# Substitutions in a minibinder against a phosphotransferase IIA domain

The target was a mannitol/fructose-specific IIA domain (Ntr-type) of the bacterial phosphotransferase system.

Target sequence: MKLASLLTVEQVMLDMKSEEHWPAIVELVEHLDKEGLLAPENKEDVLAALQVREDQISTGIGSGVAIPHAFSDKLEHVVAMFGRSKDGIDFEALDNAPVNFVLLFVVPKKDYHMHLQTLAAIAKMFNNCEVRQQLAEAETRRDILEILGSRPSRIHSER

Starting minibinder, 63 residues: WEEMSAEELLEAIREARENEESPDSIFDLALRFLVNLMRESDSGHGSEENEELLEEFEELISN

Folding the sequences together gives this model.
């Protein structure tokens, strides 16, 4: 599954304001709610699941990336959100580095295999420093989606 | 966090999937693998080795 296929421009936040991991997760969920991308009856369950999960093990995976996530029995499809913070967020990552990119996912339990594939794609993409630089320099939400949907090391990245 | 190598984590993921462990358990192992891999990338060690490990992970979760 391609990461970009999970996102629309409404699911991209270029200028996250939070400085700590839980407020950052809340900021993204509130945005999804405001955009009508999260059923109101599921919002509290989603936040609770995300909190329980984040309290167990930090989802700051390194290189400025965090993947806060939870599984839910109430969702019929994956709900995703991308956020960028130029100032950095303290996700309590094991490398003690701030996080500049947050990819939030709430996944139906039946789809965990697809989400494992998504994790692999994220790691492969963000292990590429050129991709991280392009995302940091992107000016629009559409630019973010184009970067996430393009193949790294194609014509654009060679320059 | 136990200090498992990326290779040990991949084998643990393989065994967890074969034993049909919970999605939460398998996902935790996958996150530990990714943390290990990304930490090594930040230290400047060979990214080519990390790419090989990522490919093994991708094969593992595809089967």

The site comprised a helical stretch of the target from Lys109 to Asn127, strand residues including His69 and Phe71, and neighbouring loops. All structures and outcomes below were model predictions, and none was tested experimentally. Each design was built on, and compared with, the parent sequence, meaning the best sequence found up to that point.

## Design 1: F27W

Phe27, in the binder's second helix, was replaced with tryptophan. It had no assignable contacts because the starting binder could not be placed reliably on the target. In a word, the predicted effect was neutral, and the substitution was not kept. Trp27 did settle against target His69, Phe71, His115, Leu116 and Leu119, a surface suited to a large ring, but these contacts brought no clear advantage.

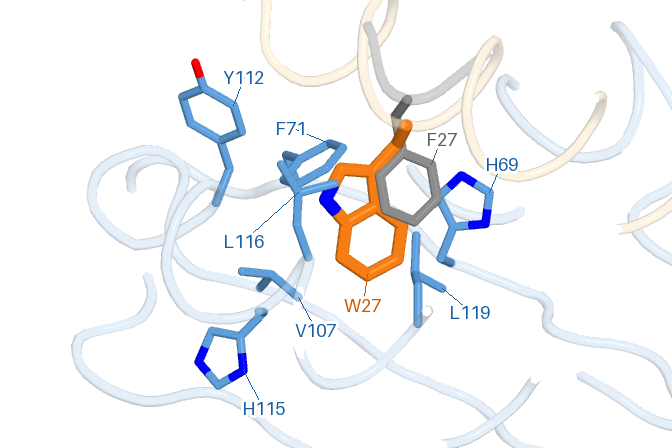
F27W near target His69, Phe71, His115, Leu116 and Leu119, with the old side chain gray, the new one orange and target residues blue. These views use one predicted model apiece and draw its polar contacts as dashes; some don't hold up in repeat predictions, and the text doesn't count them.

## Design 2: M38L

M38L put a branched side chain further along binder helix 2, where Met38 also lacked defined partners. The variant was predicted to associate with the target about as readily as the parent sequence, and was set aside. Its position remained uncertain, leaving no contacts to interpret.

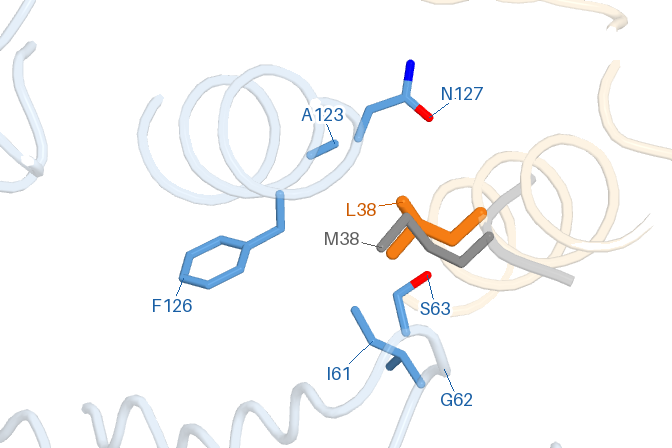
M38L with target Ile61, Ser63, Ala123, Phe126 and Asn127.

## Design 3: D24Y, F27S, L34F and F57L

D24Y, F27S and L34F altered binder helix 2, and F57L altered helix 3; none of the original residues had established contacts. Introduced into the parent sequence, the set produced a predicted loss in binding and was discarded. No dependable binding mode emerged, and the loss could not be traced to any one substitution.

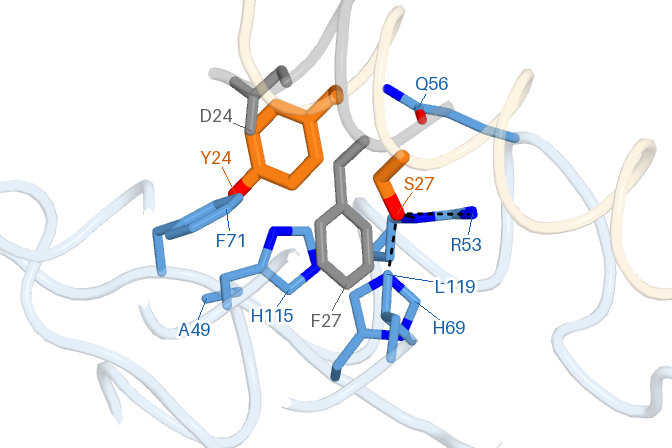
F27S and D24Y with target Arg53, His69, Phe71, His115 and Leu119.

## Design 4: V35A

V35A shortened a side chain in binder helix 2 that had no known target partner. The variant showed a gain in predicted affinity and became the parent sequence. The binder now adopted a defined position, with Ala35 against target loop residue Ile61. Alanine favors helices more than valine does, and its small size may have let the helix approach this loop.

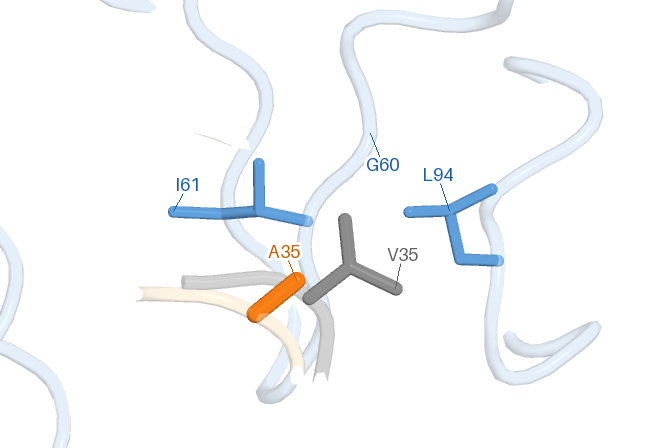
V35A with target Gly60, Ile61 and Leu94.

## Design 5: F27W and D28W

F27W and D28W placed adjacent tryptophans in binder helix 2. Phe27 had rested against target His69, Phe71, His115, Leu116 and Leu119, while Asp28 had formed a salt bridge with target Arg53. With the pair, predicted affinity rose, and both were carried forward.

Trp27 kept the earlier contacts, reached target Val107 and hydrogen-bonded to the backbone of target Tyr112. Trp28 exchanged the salt bridge for contact with target Ile57. Elsewhere, binder Ser41 engaged target Asn127 and binder Asp42 paired with target Arg132, while binder Leu31 left target His69. The indole's larger surface and hydrogen-bond donor plausibly helped at position 27, but neither substitution was tested alone in this parent.

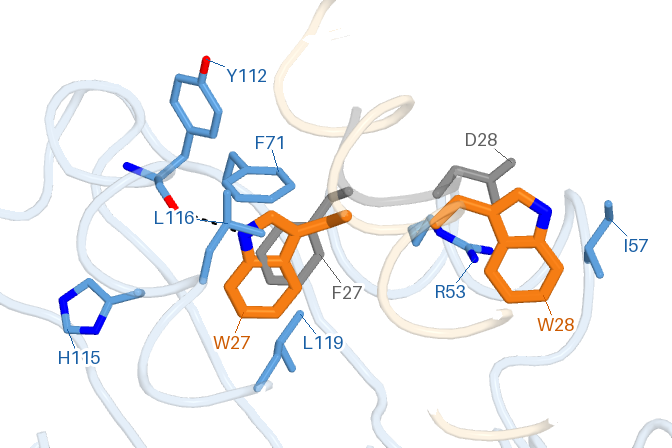
F27W and D28W with target Arg53, Ile57, Phe71, Tyr112, His115, Leu116 and Leu119.

## Design 6: S62A

S62A removed a hydroxyl at the end of binder helix 3, where Ser62 made no persistent target contact. The predicted result was worse, and serine was retained. Ala62 only grazed target Gln117, while binder Ser41, Leu54 and Glu58 lost nonpolar contact with target Asn127, Ala123 and Lys124, respectively. Nothing at position 62 itself explained these distant changes.

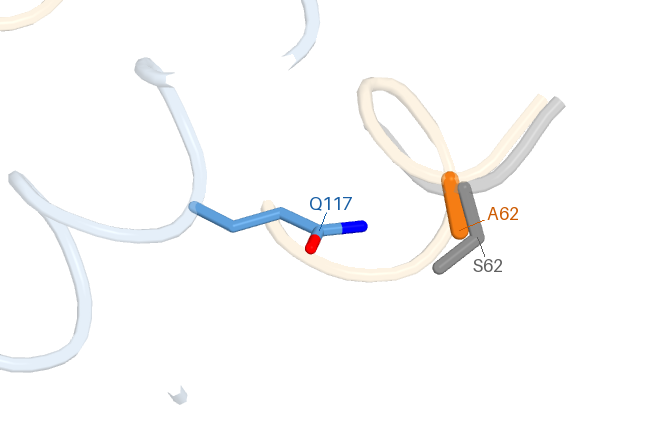
S62A with target Gln117.

## Design 7: W27F, W28F, S41E and F57D

This design combined W27F, W28F and S41E in binder helix 2 with F57D in helix 3. Trp27 had occupied the target patch around Phe71 and Leu116; Trp28, Ser41 and Phe57 had contacted target Ile57, Asn127 and Ala120, respectively. The variant was predicted to associate far less readily than the parent sequence and was dropped.

The model could no longer place the binder reliably. Losing the Trp27 hydrogen bond or putting a charge against target Ala120 could have contributed, although the effects were not separated.

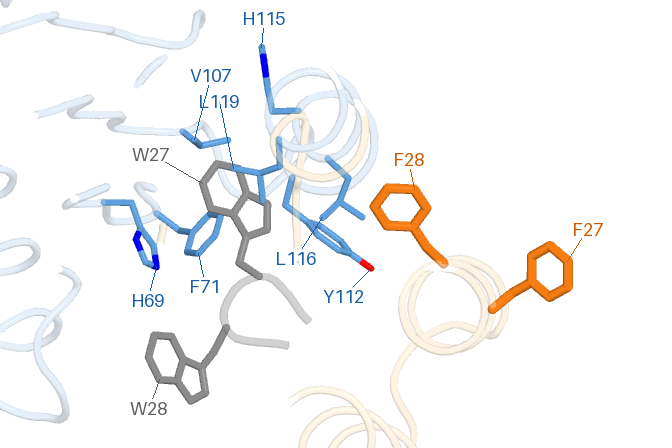
W27F and W28F, overlaid on the parent's pose, with target His69, Phe71, Tyr112, His115, Leu116 and Leu119.

## Design 8: L34I

L34I moved the branch point of a side chain in binder helix 2 that lay against target Ile61 and Ala123. Introduced into the parent sequence, it produced a predicted gain in binding and was adopted. Ile34 kept both partners and added target Leu119. Because size and hydrophobicity were essentially unchanged, a closer fit of shape was the likely reason.

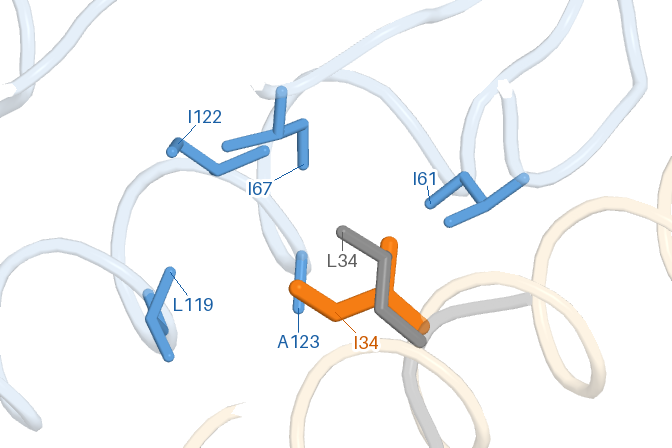
L34I with target Ile61, Ile67, Leu119, Ile122 and Ala123.

## Design 9: L54F

L54F introduced a ring in binder helix 3, where Leu54 touched target Ala123 and Lys124. The variant showed a large loss in predicted affinity and was not kept.

Phe54 added target Ala120, and binder Trp28 and Ser41 made new contacts with target Arg53 and Asn127. However, binder Trp28, Ile34 and Met38 separated from target Leu94, Ile61 and Ser63, respectively. With this parent's surrounding side chains, the ring may have shifted helix 2 away from the target loops.

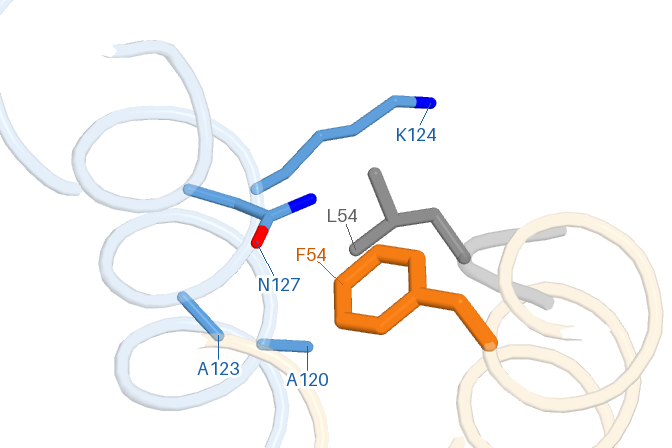
L54F with target Ala120, Ala123, Lys124 and Asn127.

## Design 10: D24E, L31N, L37I and E58F

D24E, L31N and L37I changed binder helix 2, and E58F changed helix 3. On the target, Asp24 had touched Phe71, Leu31 had touched Ile61 and Ile67, Leu37 had met Asn127, and Glu58 had formed a salt bridge with Lys124. With these substitutions, predicted affinity fell sharply, and the parent sequence stood.

No well-defined complex remained. A polar asparagine facing the target's isoleucines and the removal of the salt bridge were both plausible causes, but neither was isolated.

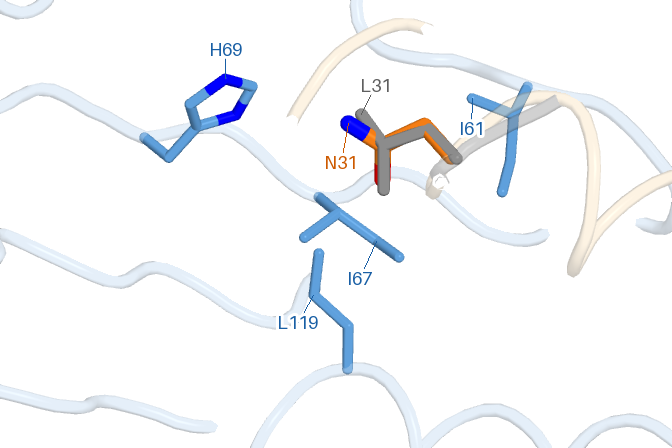
L31N, overlaid on the parent's pose, with target Ile61, Ile67, His69 and Leu119.

## Design 11: S62A

S62A was tried in the parent sequence that now carried Ile34; binder Ser62 still had no lasting target partner. The predicted effect was neutral, and serine stayed. Ala62 was equally uninvolved, and binder Asn50 lost contact with target Asn127. The earlier penalty therefore did not appear to be a general property of alanine here.

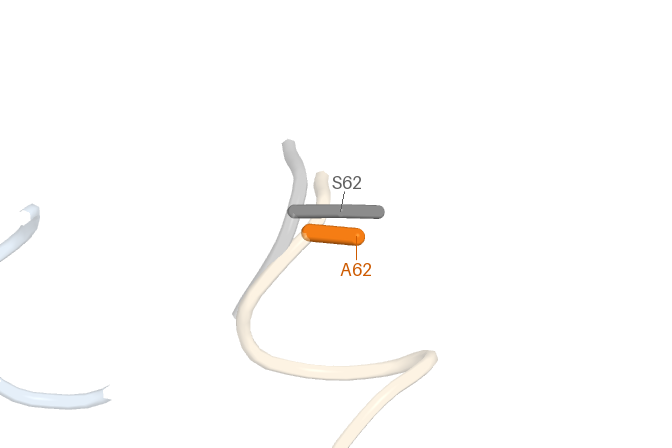
S62A, with no target residue close enough to be drawn.

## Design 12: F57N and E58Q

F57N and E58Q placed amides in binder helix 3, where Phe57 covered target Ala120 and Glu58 paired with target Lys124. The variant was predicted to associate less readily than the parent sequence and was discarded.

Asn57 only brushed target Ala120, and Gln58 made marginal contact with that residue and Lys124. Binder Trp27, Phe33 and Leu54 gained contacts with target Phe105, Ala123 and Asn127, respectively. These apparently did not offset the combined loss of nonpolar surface and charge pairing.

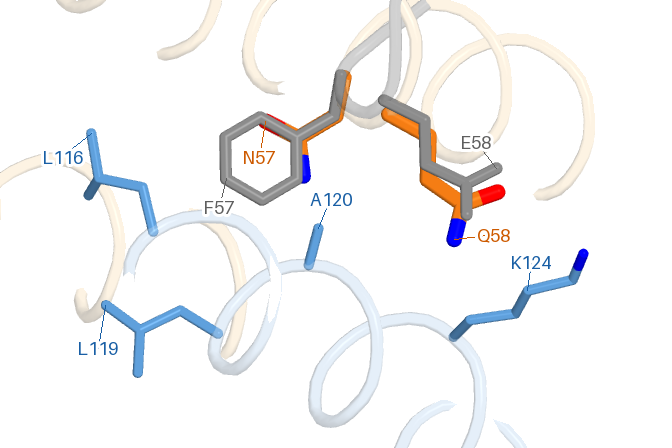
E58Q and F57N with target Leu116, Leu119, Ala120 and Lys124.

## Design 13: R39S

R39S removed a long, charged side chain in binder helix 2 that only skimmed target Ser63. Introduced into the parent sequence, it produced no net change in predicted binding and was not adopted. Ser39 made the same marginal contact, suggesting a peripheral position.

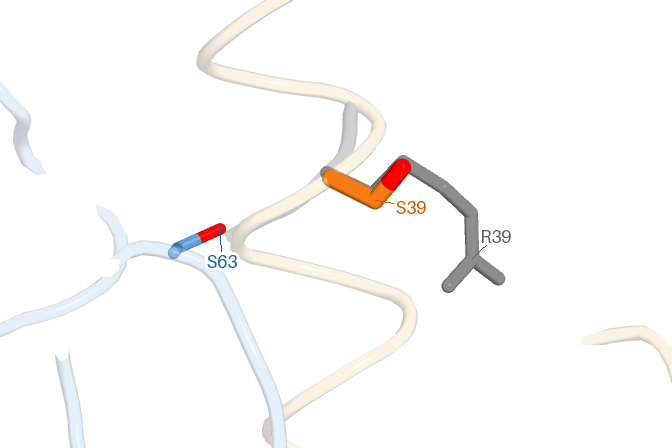
R39S with target Ser63.

## Design 14: W28E, L37Y, L54F and I61A

W28E and L37Y in binder helix 2 were combined with L54F and I61A in helix 3. Trp28 had touched target Ile57 and Leu94, Leu37 target Asn127, and Leu54 target Ala123 and Lys124. The binder's own Ile61 had lain against target Leu116 and Gln117. The variant showed a gain in predicted affinity, and all four substitutions were carried forward.

Glu28 retained target Ile57, Tyr37 retained target Asn127, and Phe54 again added target Ala120. Ala61 kept both partners and formed a backbone hydrogen bond to target Gln117. Binder Arg17, Trp27 and Leu31 gained contacts with target His113, Tyr112 and His69, respectively, while binder Ile34 left target Ile61 and binder Met38 left target Ser63 and Val65.

L54F alone had been strongly unfavorable, so its effect apparently depended on its neighbours. The smaller Ala61 may have let helix 3 reseat and accommodate the ring, but no single substitution could be credited.

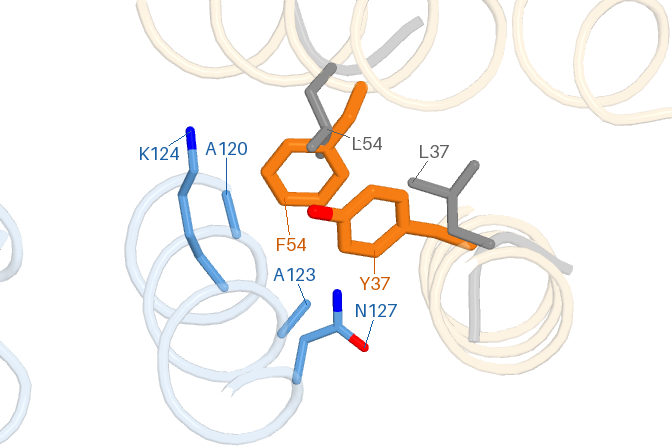
L54F and L37Y with target Ala120, Ala123, Lys124 and Asn127, the parent binder overlaid on the new pose.

## Design 15: A35P

A35P placed proline within binder helix 2, where Ala35 contacted target Ile61. With this substitution, predicted affinity fell steeply, and alanine was retained.

Pro35 touched target Ile61 and Leu94, and binder Glu28 gained a salt bridge to target Arg53 and a hydrogen bond to target His69. However, binder Arg17, Trp27 and Leu31 lost contact with target His113, Tyr112 and Ile61, respectively. Proline cannot donate a backbone hydrogen bond and probably distorted the main binding helix.

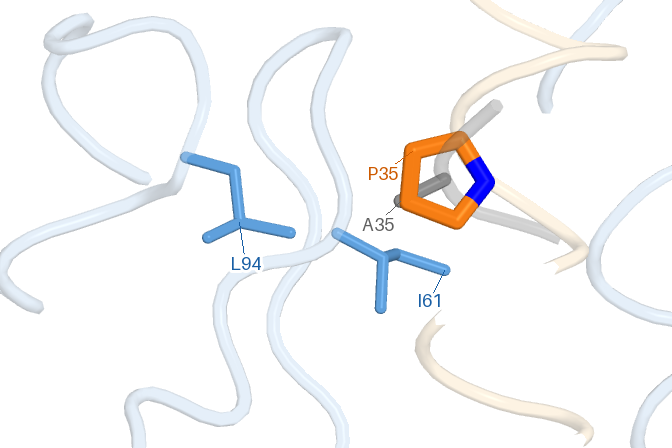
A35P with target Ile61 and Leu94.

## Design 16: S62A

S62A was introduced beside the binder's new Ala61, where Ser62 now lightly touched target His113 and Gln117. The predicted effect was neutral, and the parent sequence was unchanged. Ala62 grazed only target Gln117. Binder Asn63 lost its backbone hydrogen bond to target His113, while binder Trp1 reached target Ile57 and Leu94; these peripheral changes seemed to matter little.

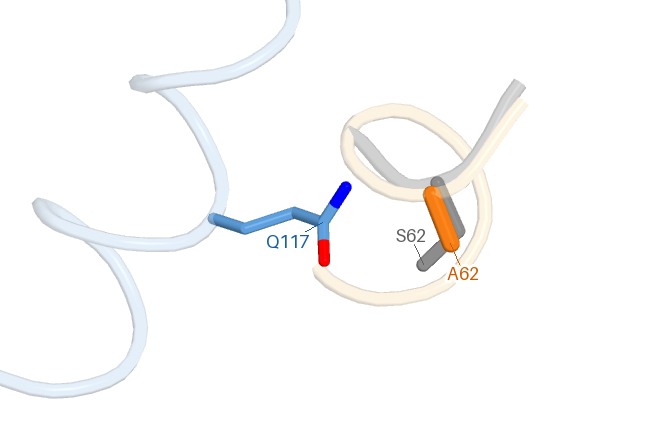
S62A with target Gln117.

## Best design and preferences of the target

Design 14 was the best overall. It carried F27W, D28E, L34I, V35A, L37Y, L54F and I61A relative to the start, was predicted to bind far better, and had a confidently modelled interface.

Final sequence: WEEMSAEELLEAIREARENEESPDSIWELALRFIANYMRESDSGHGSEENEELFEEFEELASN

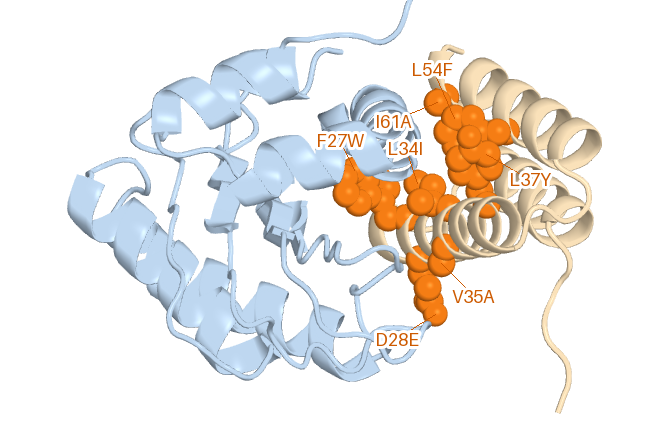
The final complex, with the target pale blue, the binder pale orange and side chains that differ from the start shown as orange spheres.

The predictions favored a largely nonpolar face on binder helix 2. Its centerpiece was Trp27, which lay among target His69, Phe71, Val107, Tyr112, His115, Leu116 and Leu119 and hydrogen-bonded to the Tyr112 backbone, although tryptophan alone had not improved the starting binder. Binder Leu31 and Met38 covered the surface around target Ile61. The best-isolated preferences were for isoleucine at binder position 34, facing target Leu119 and Ala123, and for small, helix-forming alanine at position 35.

On binder helix 3, the predictions favored Phe57 over target Ala120 together with an acidic Glu58 opposite target Lys124. Phe54 was favored only in the company of Glu28, Tyr37 and Ala61. At the edges, binder Arg17 and Ser41 supplied hydrogen bonds to target His113 and Asn127, whereas positions 39 and 62 offered no gain from the substitutions tried.

The predictions argued against proline at binder position 35, against enlarging position 54 in isolation, and against combinations that put polar side chains at positions 27, 31 or 57. Added contacts at a substituted residue were not enough when the rest of the interface shifted to accommodate it.